# Reshaping a nanobody against an OsmC family peroxiredoxin

The target is a bacterial OsmC family peroxiredoxin: MTTASIASIAYRVEIRNGRHELTADEPLNLGGGDTGPTPDELLEAALASCTAITLRMYANRKEWPVTEINVAVYLERKDDKTIFTRNIQIEGTIDEAQKERLLQIAKACPVSKTLSGSIDIKTQIV

The starting binder is a nanobody of 121 residues: QVQLVESGGGLVQAGGSLRLSCAASGRTDNIYAMGWFRQAPGKEREFVAVVYWSNGRTDYAHSVKGRFTISRDNAKNTVYLQMNSLKPEDTAVYYCAVIDYSPFQGSRIYWGQGTQVTVSS

Structure prediction before any mutation:
């Protein structure tokens, strides 16, 4: 469970989940403090980190000699659609079949499945 | 509406250098970042380099780090990509991008027309 708090300081947000803390904000030209990522950058980070973790876990389970995994994610809004583009670079002595398998594993990461599916957001003021 | 004018592409030998430039005009009030992306035939568009407009921070794709340098001229809304030690694998159409951001609409990307870079072996 994640909570976010914003007080009167524009637009620094304190984010907490149990023992972890991070900050979100807005850019300077929009009156923010630029002290943390934007909300869209948090979406990109969620997909990038989920992808990297999923691939690392799979490679470790298979004992494949993957030394580094680099994931870049960017989103854009086009018409009525949001497009996430994900580029994966893998370092290690692996063959093309292993790379193809890692590609399929990346597509199946939990955040990928969430963002690819139908989403229901239930909202209330309490 | 942002218009992007790219220049500097061409044919170059492996190991050579090119410098790309891109000027943004029109509605430029909300530039969050400018950057370069590339697309080789049969592949998806790939991130290359970005510079964030407010603080000048840069980031690079792993494959180009140490060889490519992005820079900016904020006064001219212009971004540059210095490409050194070019390899045949760098052959692609290079696209300039403006990342526009507002809290109510989120992030949006405006693309240039692209400029061909061909690196011969």
């Amino acid at each position: 469970m994640t909570t976010a708090s914003i007080a009167s300081i524009a637009y620094r947000v304190e984010i907490r989940n149990g023992r972890h803390e991070l900050t979100a904000d807005e850019p300077l030209n929009l009156g923010g403090g630029d002290t943390g990522p934007t909300p869209d950058e948090l979406l990109e980070a969620a997909l990038a980190s989920c992808t990297a973790i999923t691939l690392r876990m799979y490679a470790n389970r298979k004992e494949w000699p993957v030394t580094e995994i680099n994931v870049a994610v960017y989103l854009e809004r086009k018409d009525d659609k949001t497009i996430f583009t994900r580029n994966i670079q893998i370092e290690g002595t692996i063959d093309e079949a292993q790379k193809e398998r890692l590609l399929q594993i990346a597509k199946a990461c939990p955040v990928s499945k969430t963002l690819s599916g139908s989403i229901d957001i239930k909202t209330q003021i309490v | 509406q942002v218009q992007l004018v790219e220049s500097g592409g061409g044919l170059v030998q492996a190991g050579g250098s090119l410098r790309l430039s891109c000027a943004a005009s029109g509605r430029t009030d909300n530039i969050y970042a400018m950057g370069w992306f590339r697309q080789a035939p049969g592949k998806e568009r790939e991130f290359v380099a970005v510079v964030y407009w407010s603080n000048g921070r840069t980031d690079y794709a792993h494959s180009v780090k140490g060889r490519f340098t992005i820079s900016r001229d904020n006064a001219k809304n212009t971004v540059y990509l210095q490409m050194n030690s070019l390899k045949p694998e760098d052959t692609a159409v290079y696209y300039c991008a403006v990342i526009d951001y507002s809290p109510f609409q989120g992030s949006r990307i405006y693309w240039g027309q692209g400029t061909q870079v061909t690196v011969s072996s």

The site includes target loops bearing Glu26, Pro27, Leu30 and Thr38, an acidic helix with Asp40, Glu41 and Glu44, and strands that include the stretch from Tyr74 to Lys78. The nanobody's variable loops (CDRs) meet the loops and helix, while its framework and the end of CDR3 lie against the strands. Numbering is sequential along each chain and follows no antibody scheme.

All structures and outcomes here are computed, with no experimental measurement behind them. Each round tests swaps on the current lead, the best design so far.

## Round 1: P103I and S107R

Once P103I and S107R are adopted, the binder is predicted to bind more tightly. In CDR3, Ser107 hydrogen-bonds to target Asp40. The longer Arg107 lies against target Asp40 and Leu75 and forms a salt bridge with Glu44, a plausible fit for an acidic helix. Binder Ile103 only grazes target Leu30, where proline rested on Glu26 and Leu30. Neither swap is tested alone, and both enter the current lead.

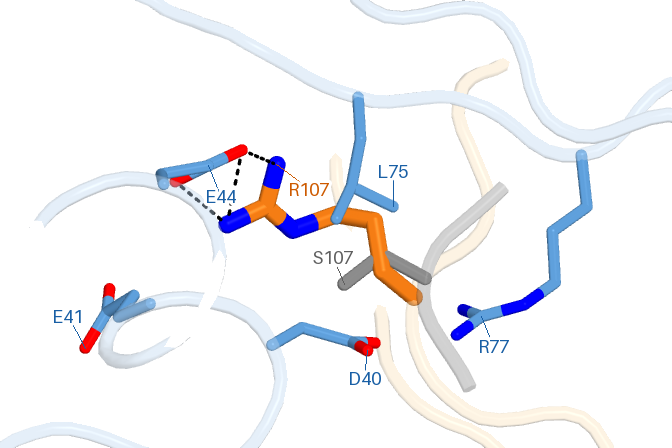
S107R is shown with the old side chain in gray, the new one in orange, and target Asp40, Glu44 and Leu75 among the residues in blue. The close-ups each come from a single predicted structure, whose polar contacts are dashed; the discussion ignores those that don't recur across predictions.

## Round 2: I31V, R107Q and I109L

At first pass, I31V, R107Q and I109L seem to help predicted binding. Binder Gln107 gives up the salt bridge but hydrogen-bonds to target Glu44 and the Leu75 backbone, while its own backbone bonds to Arg77 as well as Asp40. An amide can both donate and accept hydrogen bonds, which may suit this spot better than a charge.

Binder Leu109 covers target Tyr74 and Glu76, where isoleucine met only Glu76, and CDR1 Val31 just reaches target Asn29. All three swaps carry forward and share the credit.

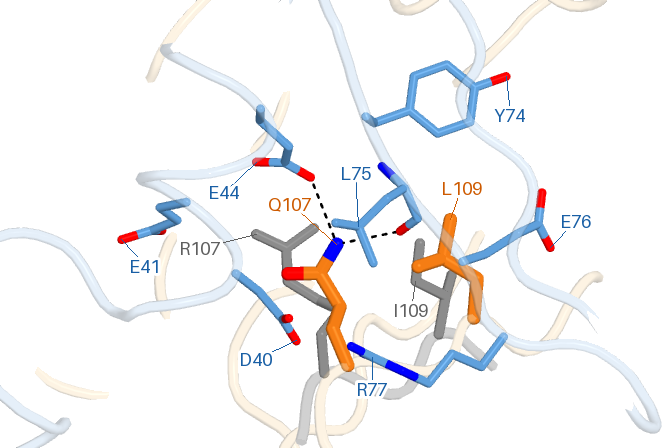
R107Q and I109L appear with target Asp40, Glu44, Tyr74, Leu75 and Glu76.

## Round 3: Y52D, S102N and Q105N

The Y52D, S102N and Q105N mutant is classed as affinity-reducing in the prediction. In CDR2, Asp52 loses tyrosine's faint contact with target Glu41. In CDR3, Asn102 and Asn105 skim target Leu30 and Arg77, respectively, as their predecessors do. These small differences do not explain the decline, and the current lead stays.

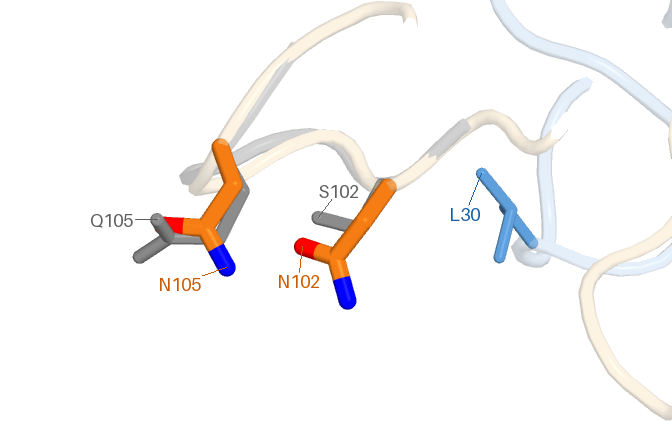
S102N and Q105N appear with target Leu30.

## Round 4: N55L, Y101H and R108L

Placed in the current lead, N55L, Y101H and R108L seem unfavorable to modelled binding. Binder Leu55 loses the hydrogen bond to target Asp34, and binder Leu108 loses arginine's packing on target Arg77 and its bond to that residue's backbone. Binder His101 keeps tyrosine's contacts, though nearby Ile103 slips off target Glu26 and Leu30. Leucine's side chain cannot hydrogen-bond, which may account for part of the cost. No swap is kept.

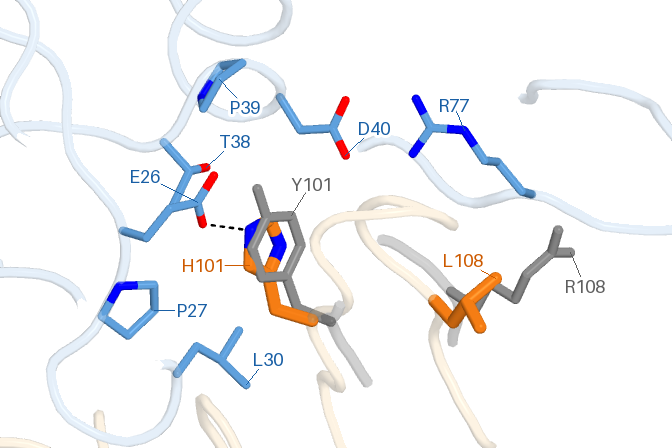
Y101H and R108L appear with target Glu26, Pro27, Leu30, Thr38 and Arg77.

## Round 5: Y101W and L109K

With Y101W and L109K, the binder is predicted to bind far more loosely. No reliable bound arrangement emerges, so explanations are tentative. Tryptophan may crowd the target loop around binder Tyr101, while lysine may be a poor substitute for binder Leu109 against the ring of target Tyr74. Both swaps are dropped.

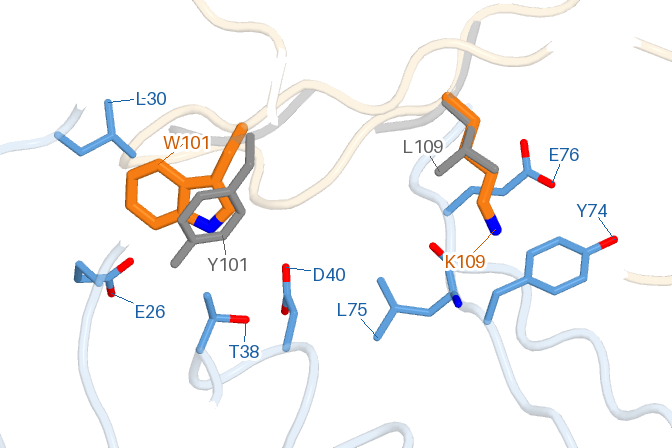
Y101W and L109K are laid onto the earlier design's pose beside target Glu26, Leu30, Tyr74 and Glu76.

## Round 6: S102W, Q107M and R108D

On a quick look, S102W, Q107M and R108D seem to hurt predicted binding badly. The variant cannot be placed with confidence. Methionine lacks the amide with which binder Gln107 bonds to target Glu44 and Leu75, and binder Asp108 reverses a charge near an acidic surface. Binder Trp102 adds bulk where serine only brushes target Leu30. Any of these could contribute, and the current lead stands.

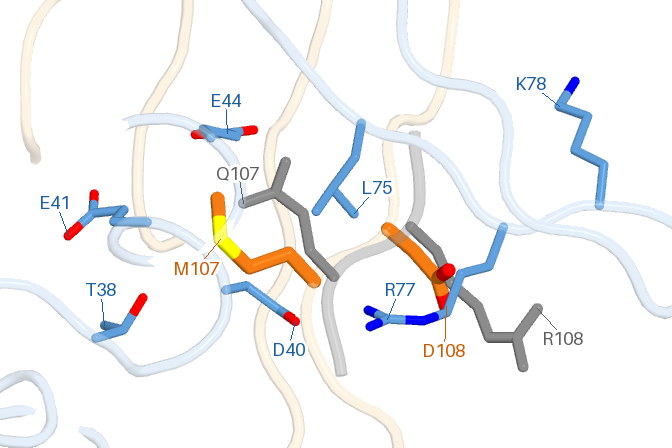
Q107M and R108D appear with target Asp40, Glu44, Leu75, Arg77 and Lys78.

## Round 7: V31F, A33G and N55S

The computed classification for V31F, A33G and N55S is affinity-enhancing. In CDR1, Phe31 loses valine's light touch on target Asn29, and position 33 has no lasting target contact before or after. In CDR2, Ser55 merely brushes target Asp34, to which asparagine was hydrogen-bonded. The contacts leave the gain unexplained, but all three swaps join the current lead.

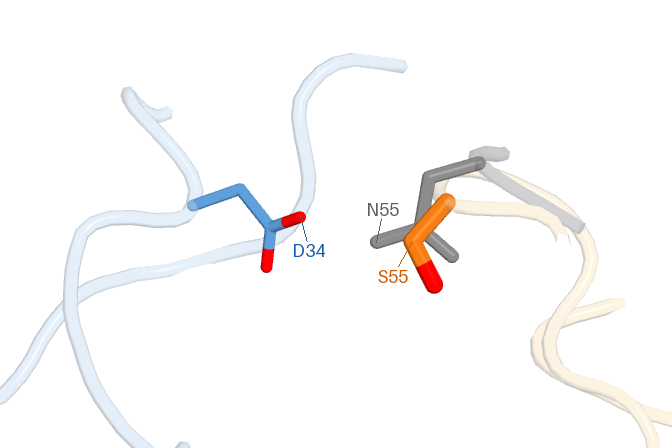
N55S appears with target Asp34.

## Round 8: Y101L, I103T and R108K

In the current lead, Y101L, I103T and R108K appear strongly unfavorable to predicted binding. There is no dependable model of this complex. Binder Leu101 lacks the hydroxyl that tyrosine can offer target Glu26, and binder Thr103 has less nonpolar surface for target Tyr11 and Leu30. Binder Lys108 retains a positive charge but may not reproduce arginine's hold on target Arg77. The set is discarded.

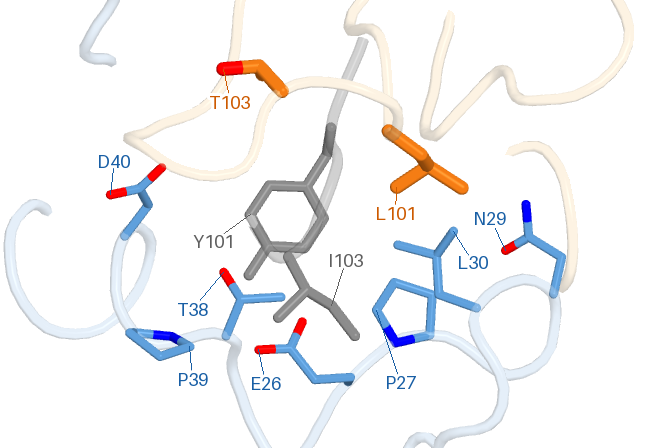
Y101L and I103T are laid onto the earlier design's pose beside target Glu26, Pro27, Leu30 and Thr38.

## Round 9: N30T, Y101R and Q105Y

Once N30T, Y101R and Q105Y are in place, the binder is expected to bind about as before. Binder Arg101 forms salt bridges with target Glu26 and Asp40, while binder Thr30 and Tyr105 stay at the fringe, by target Asn29 and Arg77. Elsewhere, CDR1 gains contact with target Asn29 and Thr38, but binder Phe47 leaves target Tyr74 and binder Ile103 leaves target Leu30. Gains and losses may cancel, and the current lead is unchanged.

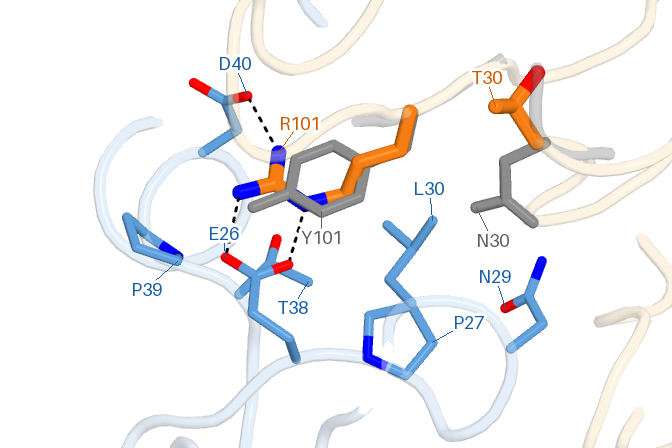
Y101R and N30T appear with target Glu26, Asn29, Leu30, Thr38 and Asp40.

## Round 10: Y101R

Taken alone, Y101R seems to help predicted binding. Binder Tyr101 hydrogen-bonds to target Glu26, whereas arginine forms salt bridges with both Glu26 and Asp40 and still rests against Leu30 and Thr38. Its long stem and broad, charged tip probably suit this mix of nonpolar surface and acids.

The swap enters the current lead. By comparison, N30T, Q105Y or their combination evidently offsets its benefit in round 9, so a neutral group can hide a useful swap.

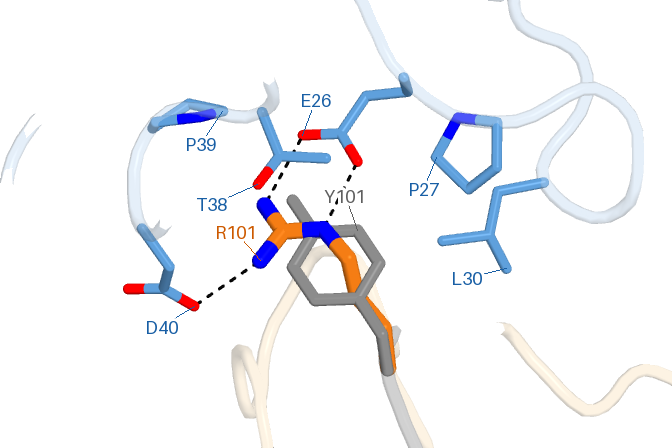
Y101R appears with target Glu26, Leu30, Thr38 and Asp40.

## Round 11: F31L, R101S and S102A

The F31L, R101S and S102A mutant is computed to be sharply affinity-reducing. Binder Ser101 hardly reaches target Glu26 and Leu30, and arginine's salt bridges vanish. Binder Leu31 gains a backbone hydrogen bond to target Asn29, and binder Ala102 remains marginal. Shortening position 101 is the likeliest cause, though it is not isolated. Nothing carries forward.

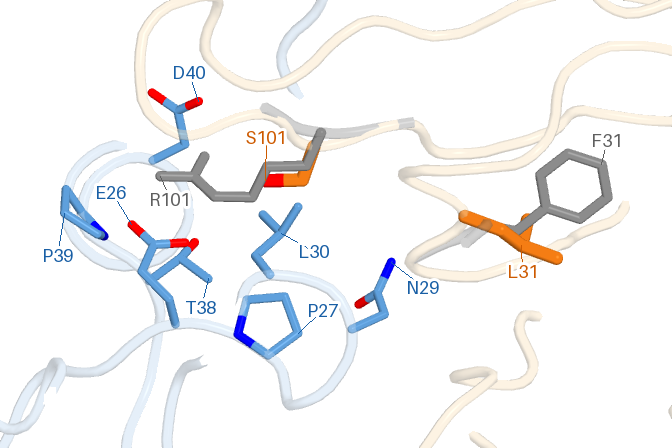
R101S and F31L appear with target Glu26, Asn29, Leu30 and Asp40.

## Round 12: N30L, Y32D and R101K

Added to the current lead, N30L, Y32D and R101K seem highly unfavorable to modelled binding. In CDR1, Tyr32 sits against target Pro27, Thr38 and Glu41 and hydrogen-bonds to Glu41. Aspartate loses all this and puts a like charge beside that acid.

Binder Lys101 pairs with target Glu41 instead of Glu26 and Asp40, so keeping a charge need not keep its partners. Leucine at binder position 30 also loses a backbone bond to target Asn29. The blame cannot be divided, and all three swaps are dropped.

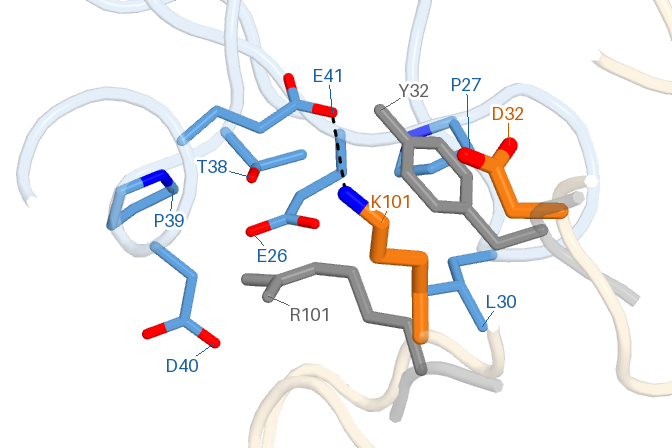
R101K and Y32D appear with target Glu26, Pro27, Thr38, Asp40 and Glu41.

## Round 13: G106R and L109R

With G106R and L109R adopted, the binder is predicted to hold the target much more loosely. Its placement is too uncertain to read contacts from. Binder Gly106 lies near target Asp40 and Arg77, where arginine may not fit, and replacing binder Leu109 may spoil the packing on target Tyr74. Extra positive charge is no guarantee of a gain at an acidic site. The current lead remains.

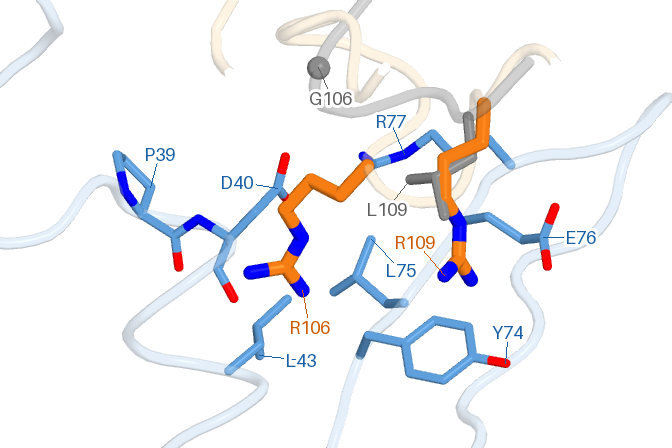
L109R and G106R are laid onto the earlier design's pose beside target Asp40, Tyr74, Glu76 and Arg77.

## Round 14: R101Y and R108D

A quick check of R101Y and R108D suggests a large loss in predicted binding. Restoring binder Tyr101 removes the salt bridges to target Glu26 and Asp40. Binder Asp108 keeps the contacts with target Arg77 and even pairs with Lys78, but it sits close to the negative Glu76. The drop seems larger than undoing round 10 would explain, suggesting that Asp108 adds a cost, perhaps through repulsion. Neither swap is retained.

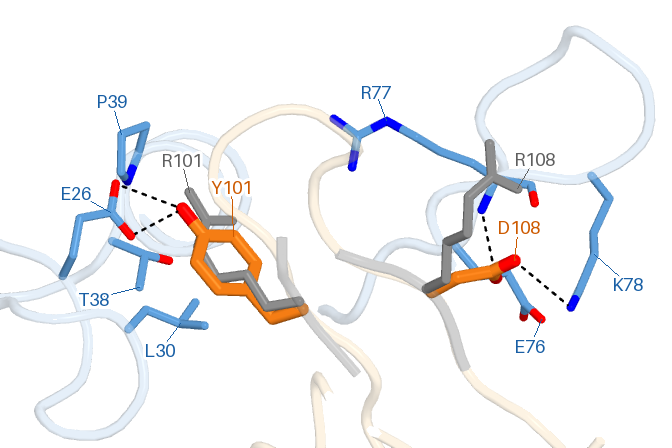
R101Y and R108D appear with target Glu26, Glu76, Arg77 and Lys78.

## Round 15: S102G and Q107E

The prediction classes S102G with Q107E as strongly affinity-reducing. Binder Glu107 keeps its backbone bonds to target Asp40 and Arg77 but loses the side-chain bonds to Glu44 and Leu75. Although shaped like glutamine, it brings negative charge close to target Asp40 and Glu44. That probably matters more than binder Gly102 losing a faint touch on target Leu30, though the swaps are not separated. The current lead holds.

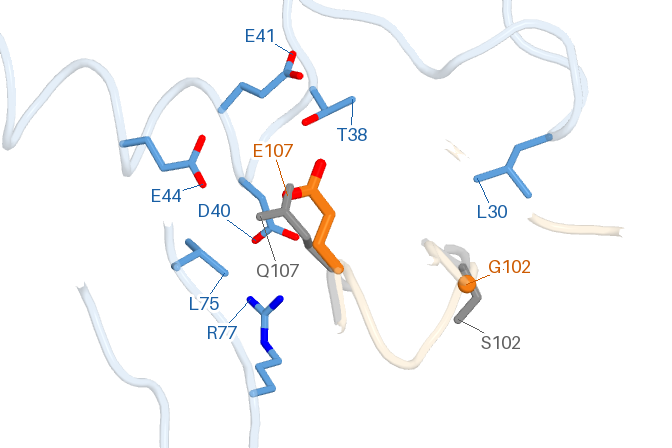
Q107E and S102G appear with target Leu30, Asp40, Glu44, Leu75 and Arg77.

## The resulting design and what the target favors

The best design comes from round 10 and is predicted to bind far better than the start, with a confidently modelled interface. Its net changes are I31F, A33G, N55S, Y101R, P103I, S107Q and I109L.

Its sequence is: QVQLVESGGGLVQAGGSLRLSCAASGRTDNFYGMGWFRQAPGKEREFVAVVYWSSGRTDYAHSVKGRFTISRDNAKNTVYLQMNSLKPEDTAVYYCAVIDRSIFQGQRLYWGQGTQVTVSS

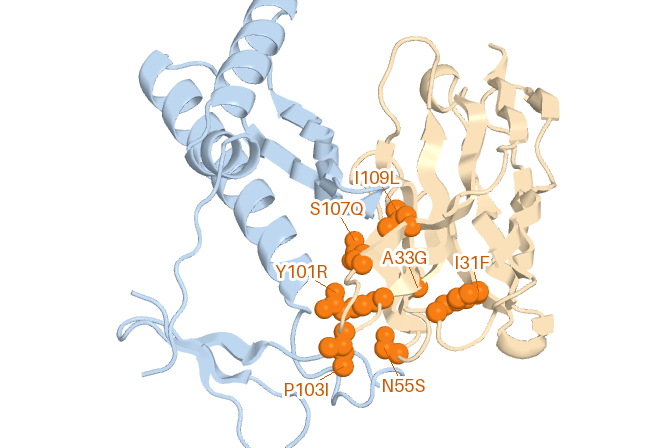
The final complex shows the target in pale blue and the binder in pale orange, with side chains that differ from the start as orange spheres.

The predictions favor a CDR3 that meets the target's acids at specific places. Binder Arg101, bridging target Glu26 and Asp40, has the clearest support because it is tested alone. Grouped swaps favor a neutral amide at binder position 107, bonding to target Glu44 and the Leu75 backbone, and a nonpolar leucine at 109, against target Tyr74. They also support keeping binder Arg108 on target Arg77, binder Ile103 on target Tyr11, and binder Tyr32 on target Pro27, Thr38 and Glu41.

The framework carries much of the remaining interface, though its alternatives are untested. Binder Phe37, Phe47 and Trp111 gather around target Tyr74, binder Arg45 and Phe47 make backbone bonds to the target's strands, and binder His62 bonds to target Glu91.

The predictions disfavor variants with acids at binder positions 32, 107 or 108, positive charges at 106 or 109, or a short side chain at 101, although each warning comes from combined swaps. Overall, they favor positive charge where it reaches the matching acids while leaving nearby packing and hydrogen bonds largely intact.